User: The target is a SIS domain-containing protein, or one domain of it: MKARDKFYSAIKGILDGISKDEGANLDKAARIMADAIEAGHLIYVFGTGGHSYICAEEMFYRTGGLVPVNSMLDAGVSLAFGAGRSTWIERLPGYSQRVIKSYGLGEGDVLIVGNAYGINSATIDAAVEGKRLGAKVIAITSPAFSRQIPKDHPARHPSGKNLFELEEVDVVLDNHMPLGDAVVEVEGLEGVKVGPSSTMANAFTINSLVVTVVEMLVERGVEPPVWVSSNMPGGDERNAKYLKKYGPVIKHLL

The starting binder is a nanobody, numbered sequentially rather than by an antibody scheme: QVQLQESGGGLVQAGGSLRLSCAASGHTFSLRAMGWFRQAPGKEREFVGAILLAVGYTSYADSVKDRFTISRDNAKNTVYLEMNNLKPEDTAVYYCAASNSFLIDDEYLKYFQYWGQGTQVTVSS

Predicted complex (target, then binder):
Amino acid sequence: MKARDKFYSAIKGILDGISKDEGANLDKAARIMADAIEAGHLIYVFGTGGHSYICAEEMFYRTGGLVPVNSMLDAGVSLAFGAGRSTWIERLPGYSQRVIKSYGLGEGDVLIVGNAYGINSATIDAAVEGKRLGAKVIAITSPAFSRQIPKDHPARHPSGKNLFELEEVDVVLDNHMPLGDAVVEVEGLEGVKVGPSSTMANAFTINSLVVTVVEMLVERGVEPPVWVSSNMPGGDERNAKYLKKYGPVIKHLL
Amino acid sequence: QVQLQESGGGLVQAGGSLRLSCAASGHTFSLRAMGWFRQAPGKEREFVGAILLAVGYTSYADSVKDRFTISRDNAKNTVYLEMNNLKPEDTAVYYCAASNSFLIDDEYLKYFQYWGQGTQVTVSS
């Protein structure tokens, strides 16, 4: 079997597992989000380490995605502004507490914290601060990964806590990411796997959540605030009303 | 848990000006928006304008857009409605309203959950 076929098979298995096992938690998370959207509040998304940053980008400003999303696109944890530095910053206690506070998140809002590993200071501090400010907190993470990392690993928050176990987290969405993220063994490369899984697992979880929220809003008789393609007839006009409505309150929208 | 107190209503001649004030008290740190609605006799309550408290963004009904201005003093938890070039059709009870929602256009009356008692504005011809 070619390495790319092994990669496809592994990713398919992860997505199938999410689809099979996470429905109840997706429904619970979606209900929290739908309630907030219907009440005129915002969804905030913080991706806290490395490629977990994609969680904030994936839910933000895309065709078929939710409009009232105020993603926390922080430069300190972005690979675009320094990959090695982002690793140092995600391990810095107190950093993400200030990021969360700076976005004006509060009671009635929802915070989604996305981190593939669920152990670092940026991740733990974000969830704690979001809850302290009055938001409902949804975590997208891997309990299987978190459980296996030693308590004294330098990547951990000083408390030693796992995101998935925090009292502050109202719902955990398991992204089914395996230990070590990479899923393919290649003959001749012993002891090292290649082909990371977390980006696809997180993006699938995010969009599974989005479509569930939209379905719930429709069932409630609420017109879902959704971006359409600007390249289709009427798309610019539909999107323009949302840009006008949300531009003043979504930090990175305009 | 939020209380709103309007002041500044009264009688004014057409073409005149009037300033309404609304002071908020109680759990005001959760408030995201404050605004003004009005209701003339026999008519439905209608949106006049609102302000997002943190950023100062304002929205107005078309009928008042060039004549009315909303401002805020966050230190005093107070918003103001400056009404200029008043017309007899502006005669109404003016209500202050507040919300913990970011949505402040006229289609979102349901998102304003705190209301003042109202103050009468009468514009004589």

Where do they meet?

Advisor: The target's site spans Ile37 to Leu42, Tyr44, a loop carrying Gly104, Glu107 and Asp109, and the stretch from Lys244 to Val249. The nanobody's CDR3 supplies most contacts, with Ser101, Phe102 and Leu103 gathered around target Gly40. Its Arg32, in CDR1, forms a salt bridge with target Asp109, and Tyr57, in CDR2, rests against target Pro248. All structures and binding outcomes here are computed, not measured.

User: Would changing the nanobody's arginine 32 to histidine, tyrosine 57 to tryptophan and serine 101 to glutamine make it bind less well?

Advisor: Yes, predicted binding is weaker, with no reliable pose. Histidine is shorter than arginine and mostly neutral, so it probably cannot keep the salt bridge to target Asp109. The other substitutions add bulk beside target Pro248 and Gly40, and any of the three could be responsible.

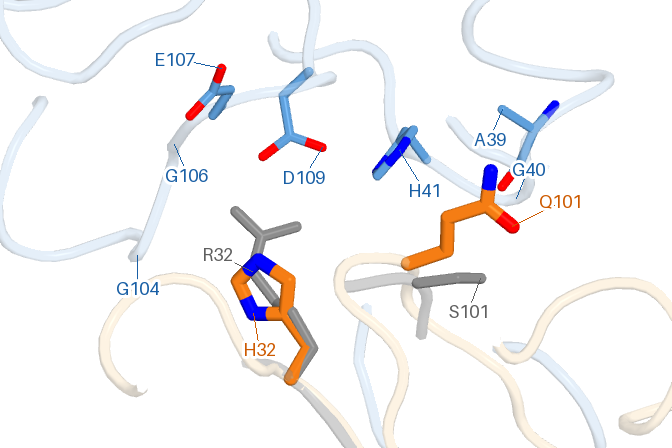
Arginine 32 to histidine and serine 101 to glutamine, overlaid on the earlier pose near target Gly40 and Asp109, with old side chains gray, new ones orange and target residues blue. Throughout, dashed lines are the polar contacts of just the one model drawn; only those that persist from model to model count as bonds in the text.

User: Arginine 32 to serine, tyrosine 57 to methionine and phenylalanine 102 to glutamate: keep or toss?

Advisor: Toss; modelled binding worsens, and the pose is uncertain. The candidate removes a positive charge facing target Asp109 and puts a negative one where phenylalanine touched target Leu42 and Val249. Repulsion is plausible, though unproven.

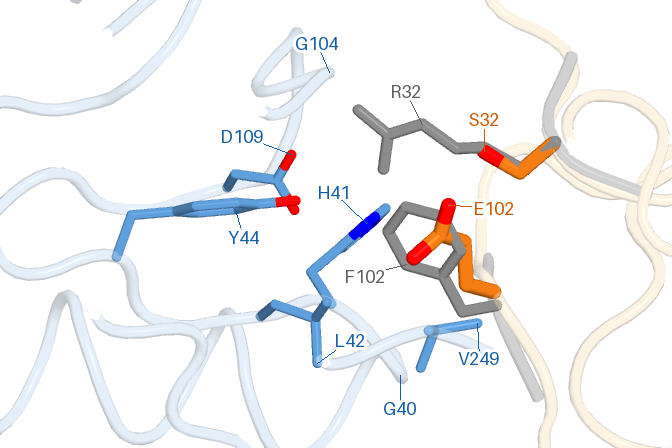
Phenylalanine 102 to glutamate and arginine 32 to serine, overlaid on the earlier pose near target Leu42, Asp109 and Val249.

User: In which direction do serine 101 to asparagine, aspartate 105 to glutamate and tyrosine 111 to leucine push binding?

Advisor: Downward, in a prediction that yields no dependable pose. Ser101 hydrogen-bonded to the backbone of target Gly40, where asparagine may fit poorly. Asp105 only grazed target Lys245 and Tyr111 lay against target Ala39, but their effects cannot be separated.

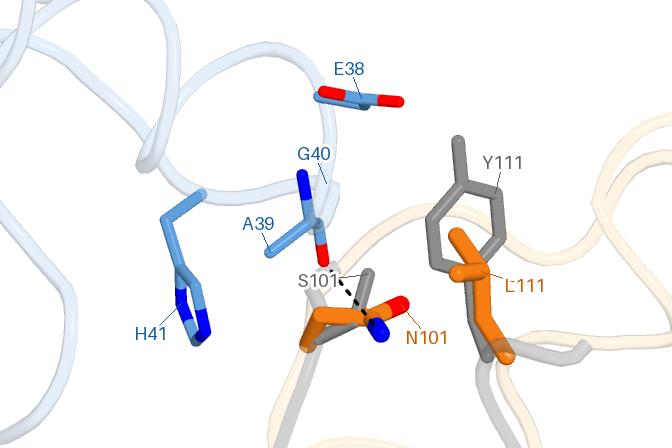
Serine 101 to asparagine and tyrosine 111 to leucine, near target Ala39 and Gly40.

User: How does phenylalanine 102 to arginine compare with the starting design in affinity?

Advisor: It is predicted to outperform it by far, becoming the best design so far. Like phenylalanine, this CDR3 arginine pairs backbone to backbone with target Gly40 and touches Leu42 and Val249. It adds a salt bridge to target Asp109 and hydrogen bonds to Tyr44 and the Gly104 backbone. Its long stem apparently serves the hydrophobic patch while its charged tip reaches polar partners beyond. The nanobody's Arg32 also gains a hydrogen bond to the target's Glu107 backbone, and Ser101 switches from target Gly40 to Ala39.

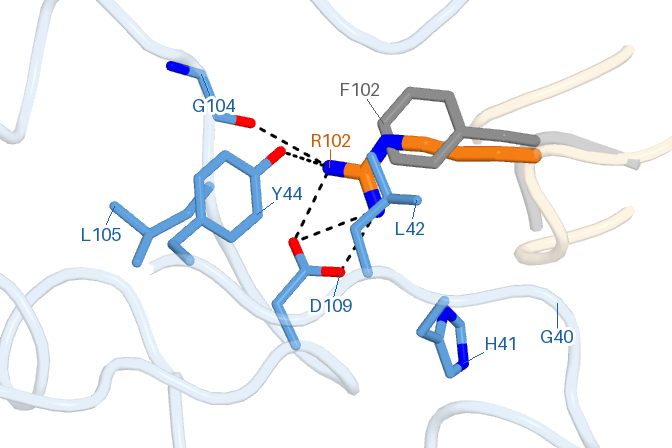
Phenylalanine 102 to arginine, among target Leu42, Tyr44, Gly104 and Asp109.

User: How would arginine 32 to threonine, serine 101 to glutamate and arginine 102 to threonine change the interaction?

Advisor: They are expected to weaken it greatly, leaving no credible pose. Both arginines paired with target Asp109 disappear, and glutamate brings negative charge near that acidic patch, a likely mismatch.

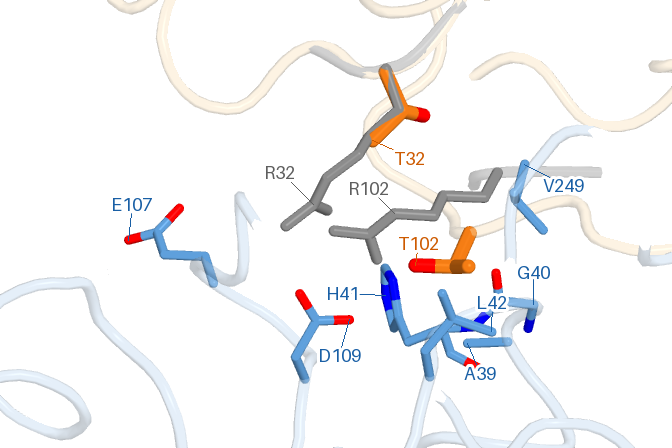
Arginine 102 to threonine and arginine 32 to threonine, overlaid on the earlier pose near target Leu42, Glu107 and Asp109.

User: Which way does affinity move with phenylalanine 29 to leucine, arginine 32 to glycine and serine 101 to glycine?

Advisor: Sharply downward, as modelled, with no settled pose. Phe29 and Arg32 both contacted target Glu107, and Ser101 bonded to the target's Ala39 backbone. Glycines remove side chains and add flexibility, which may loosen both CDR1 and CDR3.

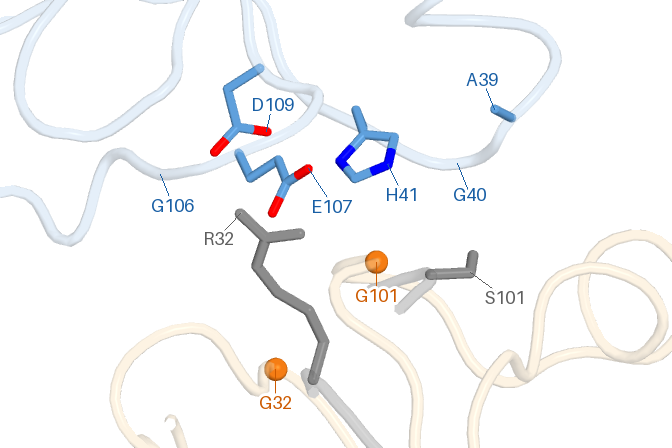
Arginine 32 to glycine and serine 101 to glycine, near target Ala39, Glu107 and Asp109.

User: Would tyrosine 108 to glutamate bind less well than the best design so far?

Advisor: No, about as well by prediction, and it is not carried forward. This CDR3 tyrosine lay against target Ala39 and Gly40, whereas glutamate forms a salt bridge with target Lys245. The nanobody's Asp105 loses its own bridge to that lysine, and Asn100 and Ser101 lose hydrogen bonds, so gains and losses seem to cancel.

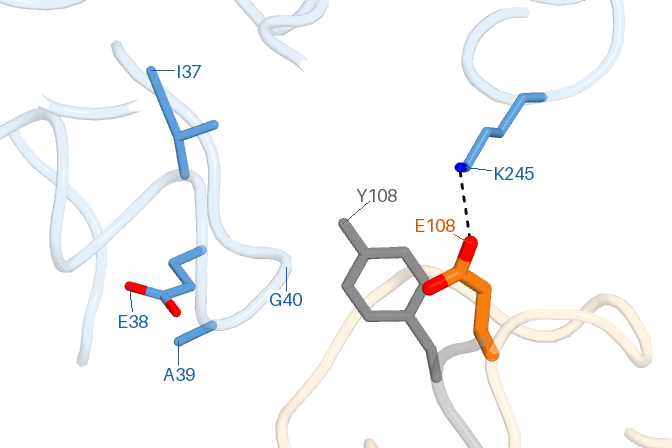
Tyrosine 108 to glutamate, near target Ala39, Gly40 and Lys245.

User: Keep or toss arginine 32 to glycine, leucine 52 to glutamate and tyrosine 57 to phenylalanine?

Advisor: Toss; computed binding is far worse, with no trustworthy pose. Arg32 can no longer bridge to target Asp109, and a charge replaces the CDR2 leucine that brushed the nonpolar target Pro248 and Val249. Either could matter, as could the lost tyrosine hydroxyl.

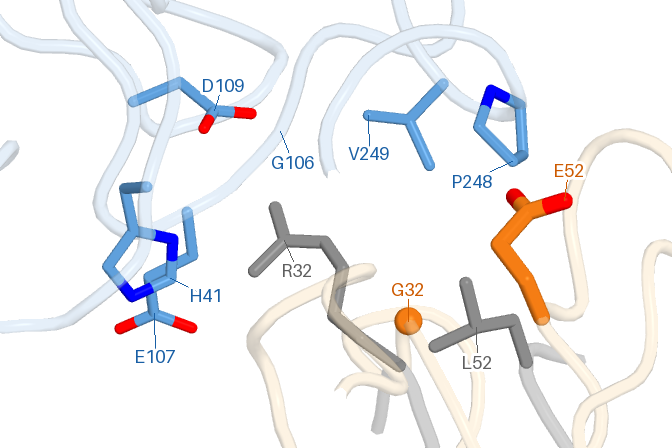
Arginine 32 to glycine and leucine 52 to glutamate, near target Asp109, Pro248 and Val249.

User: Where do leucine 52 to phenylalanine, asparagine 100 to tyrosine and arginine 102 to threonine push binding?

Advisor: Far downward in the prediction, and the pose is unresolved. Threonine is too short to reach as Arg102 did toward target Tyr44 and Asp109. The new rings might also crowd target Pro248 and His41, which Leu52 and the Asn100 backbone respectively touched.

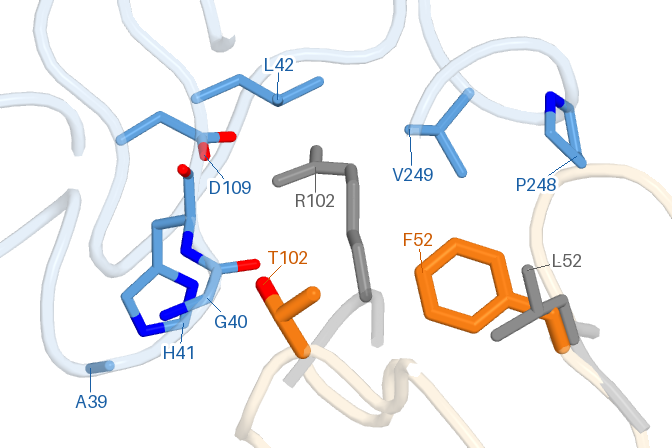
Arginine 102 to threonine and leucine 52 to phenylalanine, overlaid on the earlier pose near target Leu42, Asp109 and Pro248.

User: How does a candidate with valine 55 to tryptophan, aspartate 105 to tyrosine and glutamate 107 to valine compare?

Advisor: Its predicted affinity falls far short, without a convincing pose. The nanobody's Asp105 and Glu107 both formed salt bridges with target Lys245, and removing them together may leave that charge poorly matched. Tryptophan also adds bulk where Val55 just reached target Pro248.

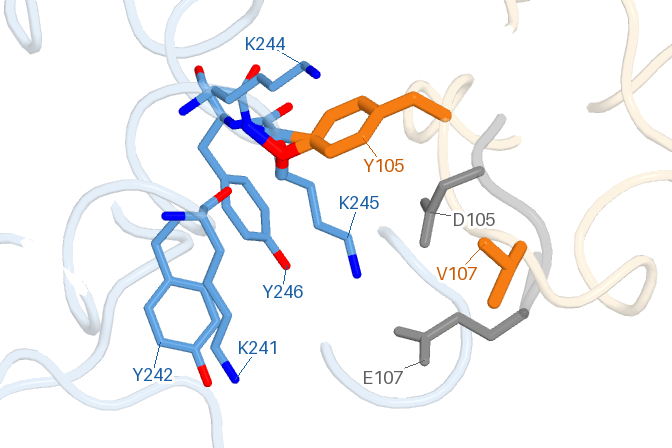
Aspartate 105 to tyrosine and glutamate 107 to valine, near target Lys244 and Lys245.

User: How would arginine 102 to valine change the interaction?

Advisor: It is predicted to weaken it. Valine still touches target Leu42 and Val249, but loses the salt bridge to Asp109 and the hydrogen bonds to Gly40, Tyr44 and Gly104. Hydrophobic contact alone seems to supply only part of what this position can offer.

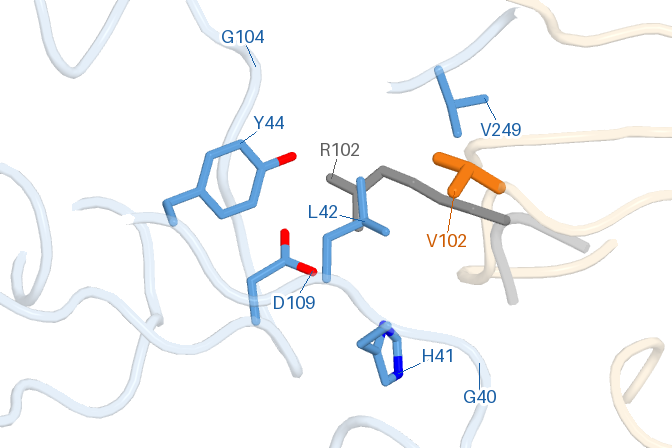
Arginine 102 to valine, among target Leu42, Tyr44, Asp109 and Val249.

User: Which direction does affinity move with arginine 32 to serine?

Advisor: Downward, as computed. Arginine reached target Asp109 and the Glu107 backbone, while serine makes no lasting contact. The nanobody's Arg102 also slips away from target Val249. This lone substitution suggests that one arginine at Asp109 does not make the other redundant.

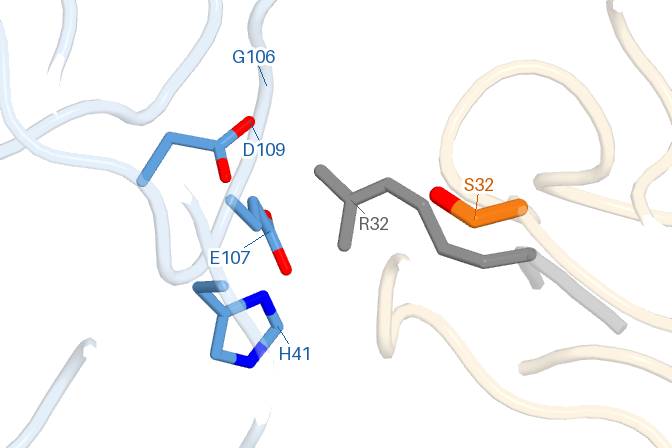
Arginine 32 to serine, near target Glu107 and Asp109.

User: Would alanine 54 to lysine, aspartate 105 to tyrosine and tyrosine 111 to leucine bind less well?

Advisor: No, this candidate is predicted to bind better and becomes the best design so far. Tyr105 trades aspartate's salt bridge for packing against target Lys245 and a hydrogen bond to the Lys244 backbone. Leu111 keeps contact with target Ala39 but drops tyrosine's bond to the Glu38 backbone. Lys54, in CDR2, skims target Gly104, which alanine did not. Ser101 loses its bond to target Ala39. No substitution can take sole credit, but the two in CDR3 both appeared in weaker candidates, so context matters.

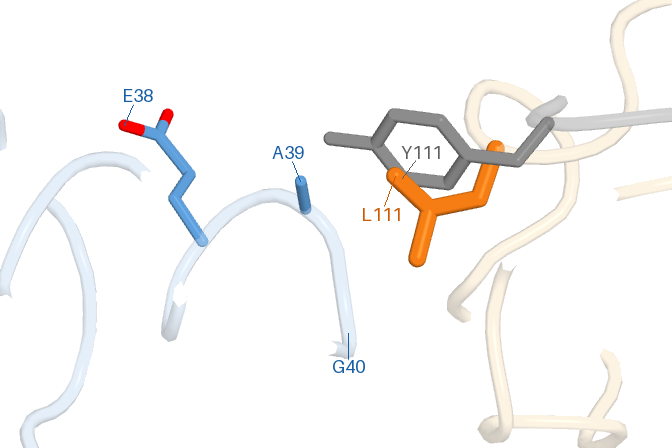
Tyrosine 111 to leucine, beside target Glu38, Ala39 and Gly40.

User: Tyrosine 105 to glutamine, tyrosine 108 to histidine and leucine 109 to glutamine: keep or toss?

Advisor: Keep; modelled binding improves, making this the best design so far. Gln105 still lies against target Lys245 but gives up the Lys244 bond. His108 hydrogen-bonds to target Lys245, as Tyr108 did in the preceding design, and the nanobody's position 109 stays out of contact. Ser101 regains target Ala39 and Leu103 regains target Lys245. CDR3 may therefore sit better, though the substituted residues' own contacts do not explain the gain.

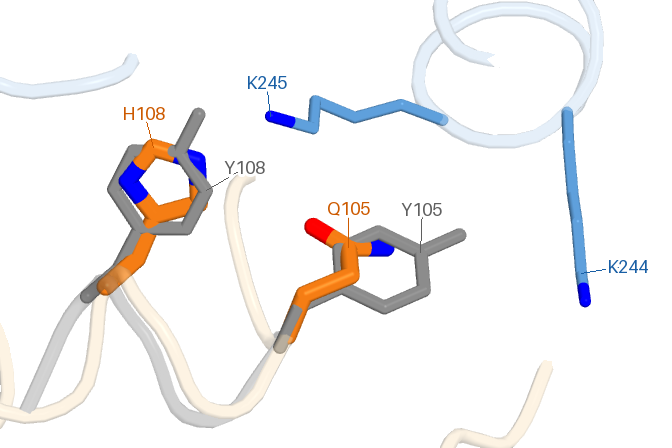
Tyrosine 105 to glutamine and tyrosine 108 to histidine, beside target Lys244 and Lys245.

User: In which direction do arginine 32 to tyrosine, leucine 52 to phenylalanine and tyrosine 57 to proline push binding?

Advisor: Steeply downward by prediction, with no reliable placement. Arg32 engaged target His41, Glu107 and Asp109, and tyrosine cannot supply its charge. Proline also removes the ring resting on target Pro248 and may distort CDR2, while phenylalanine adds bulk nearby.

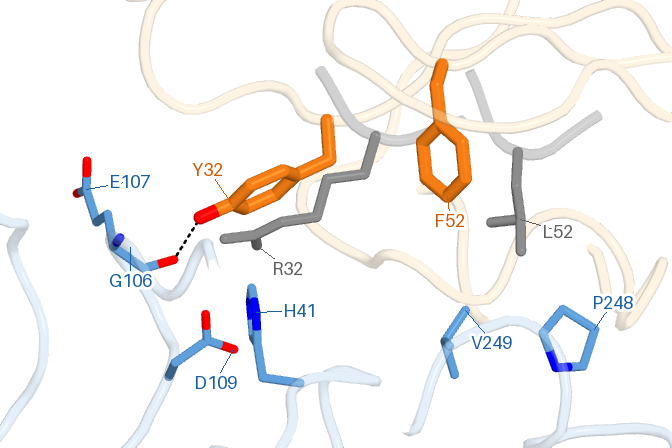
Arginine 32 to tyrosine and leucine 52 to phenylalanine, near target His41, Asp109 and Pro248.

User: How do leucine 52 to valine, serine 101 to aspartate and leucine 103 to isoleucine compare with the best design so far?

Advisor: The candidate's expected affinity falls far short, and its pose is doubtful. Leu103 nestled among target Gly40, Lys245 and Tyr246, where isoleucine's different branching may fit badly. Aspartate is a poor partner for the target's Ala39 carbonyl, and valine shortens the reach toward target Pro248. The cause remains open.

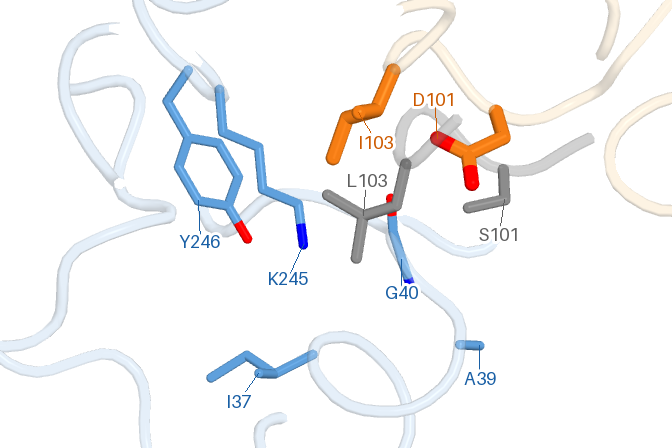
Leucine 103 to isoleucine and serine 101 to aspartate, near target Ala39, Lys245 and Tyr246.

User: How would serine 101 to glycine change the interaction?

Advisor: It is predicted to weaken it greatly, leaving no stable pose. Serine hydrogen-bonded to the target's Ala39 backbone, but an earlier candidate improved without that bond, so its loss is an incomplete explanation. Glycine may also make CDR3 too flexible just before Arg102 and Leu103.

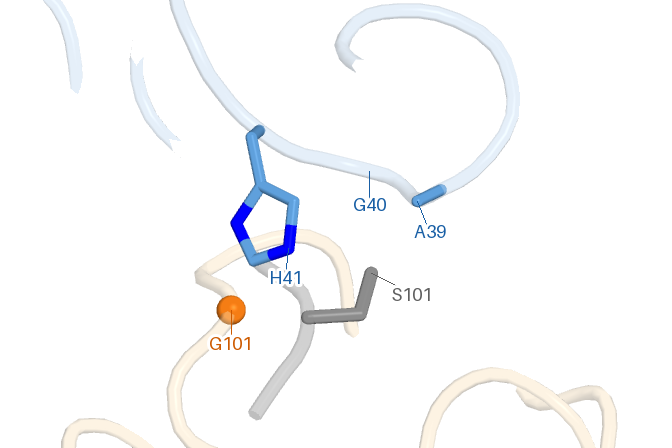
Serine 101 to glycine, beside target Ala39, Gly40 and His41.

User: Which design is best overall?

Advisor: The one carrying Lys54, Arg102, Gln105, His108, Gln109 and Leu111: QVQLQESGGGLVQAGGSLRLSCAASGHTFSLRAMGWFRQAPGKEREFVGAILLKVGYTSYADSVKDRFTISRDNAKNTVYLEMNNLKPEDTAVYYCAASNSRLIQDEHQKLFQYWGQGTQVTVSS

Its predicted binding is far better than the starting design's, with moderate confidence in the interface.

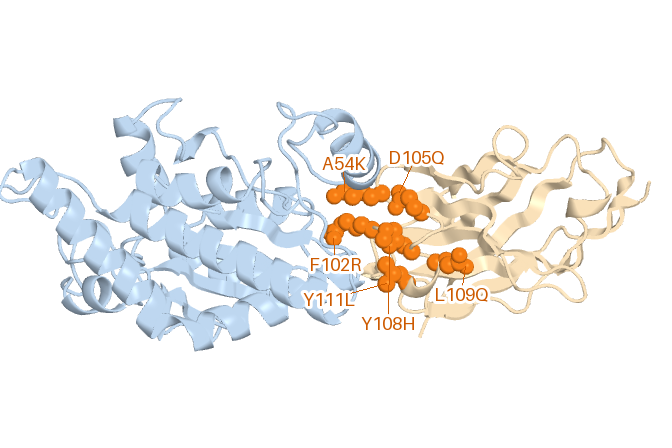
The final complex, with the target pale blue, the binder pale orange and side chains that differ from the start as orange spheres.

User: What does this target want from a binder?

Advisor: The predictions favor long, positive side chains at nanobody positions 32 and 102, both reaching target Asp109. Arginine especially suits 102, where it also covers target Leu42 and Val249 and hydrogen-bonds to Tyr44. They favor serine at 101, beside the target's Ala39 and Gly40 backbone.

Around target Lys245, the best design uses Leu103 and Gln105 for packing, its own Glu107 for a salt bridge and His108 for a hydrogen bond. Positions 105, 108 and 111 accept varied side chains. Keeping Leu103, Glu107 and Tyr57, which rests on target Pro248, looks prudent, although none was changed alone.

The predictions argue against short, uncharged replacements for either arginine and against glycine at 101. Less certainly, they disfavor larger or acidic residues at 101 and removing both acidic partners of target Lys245 together.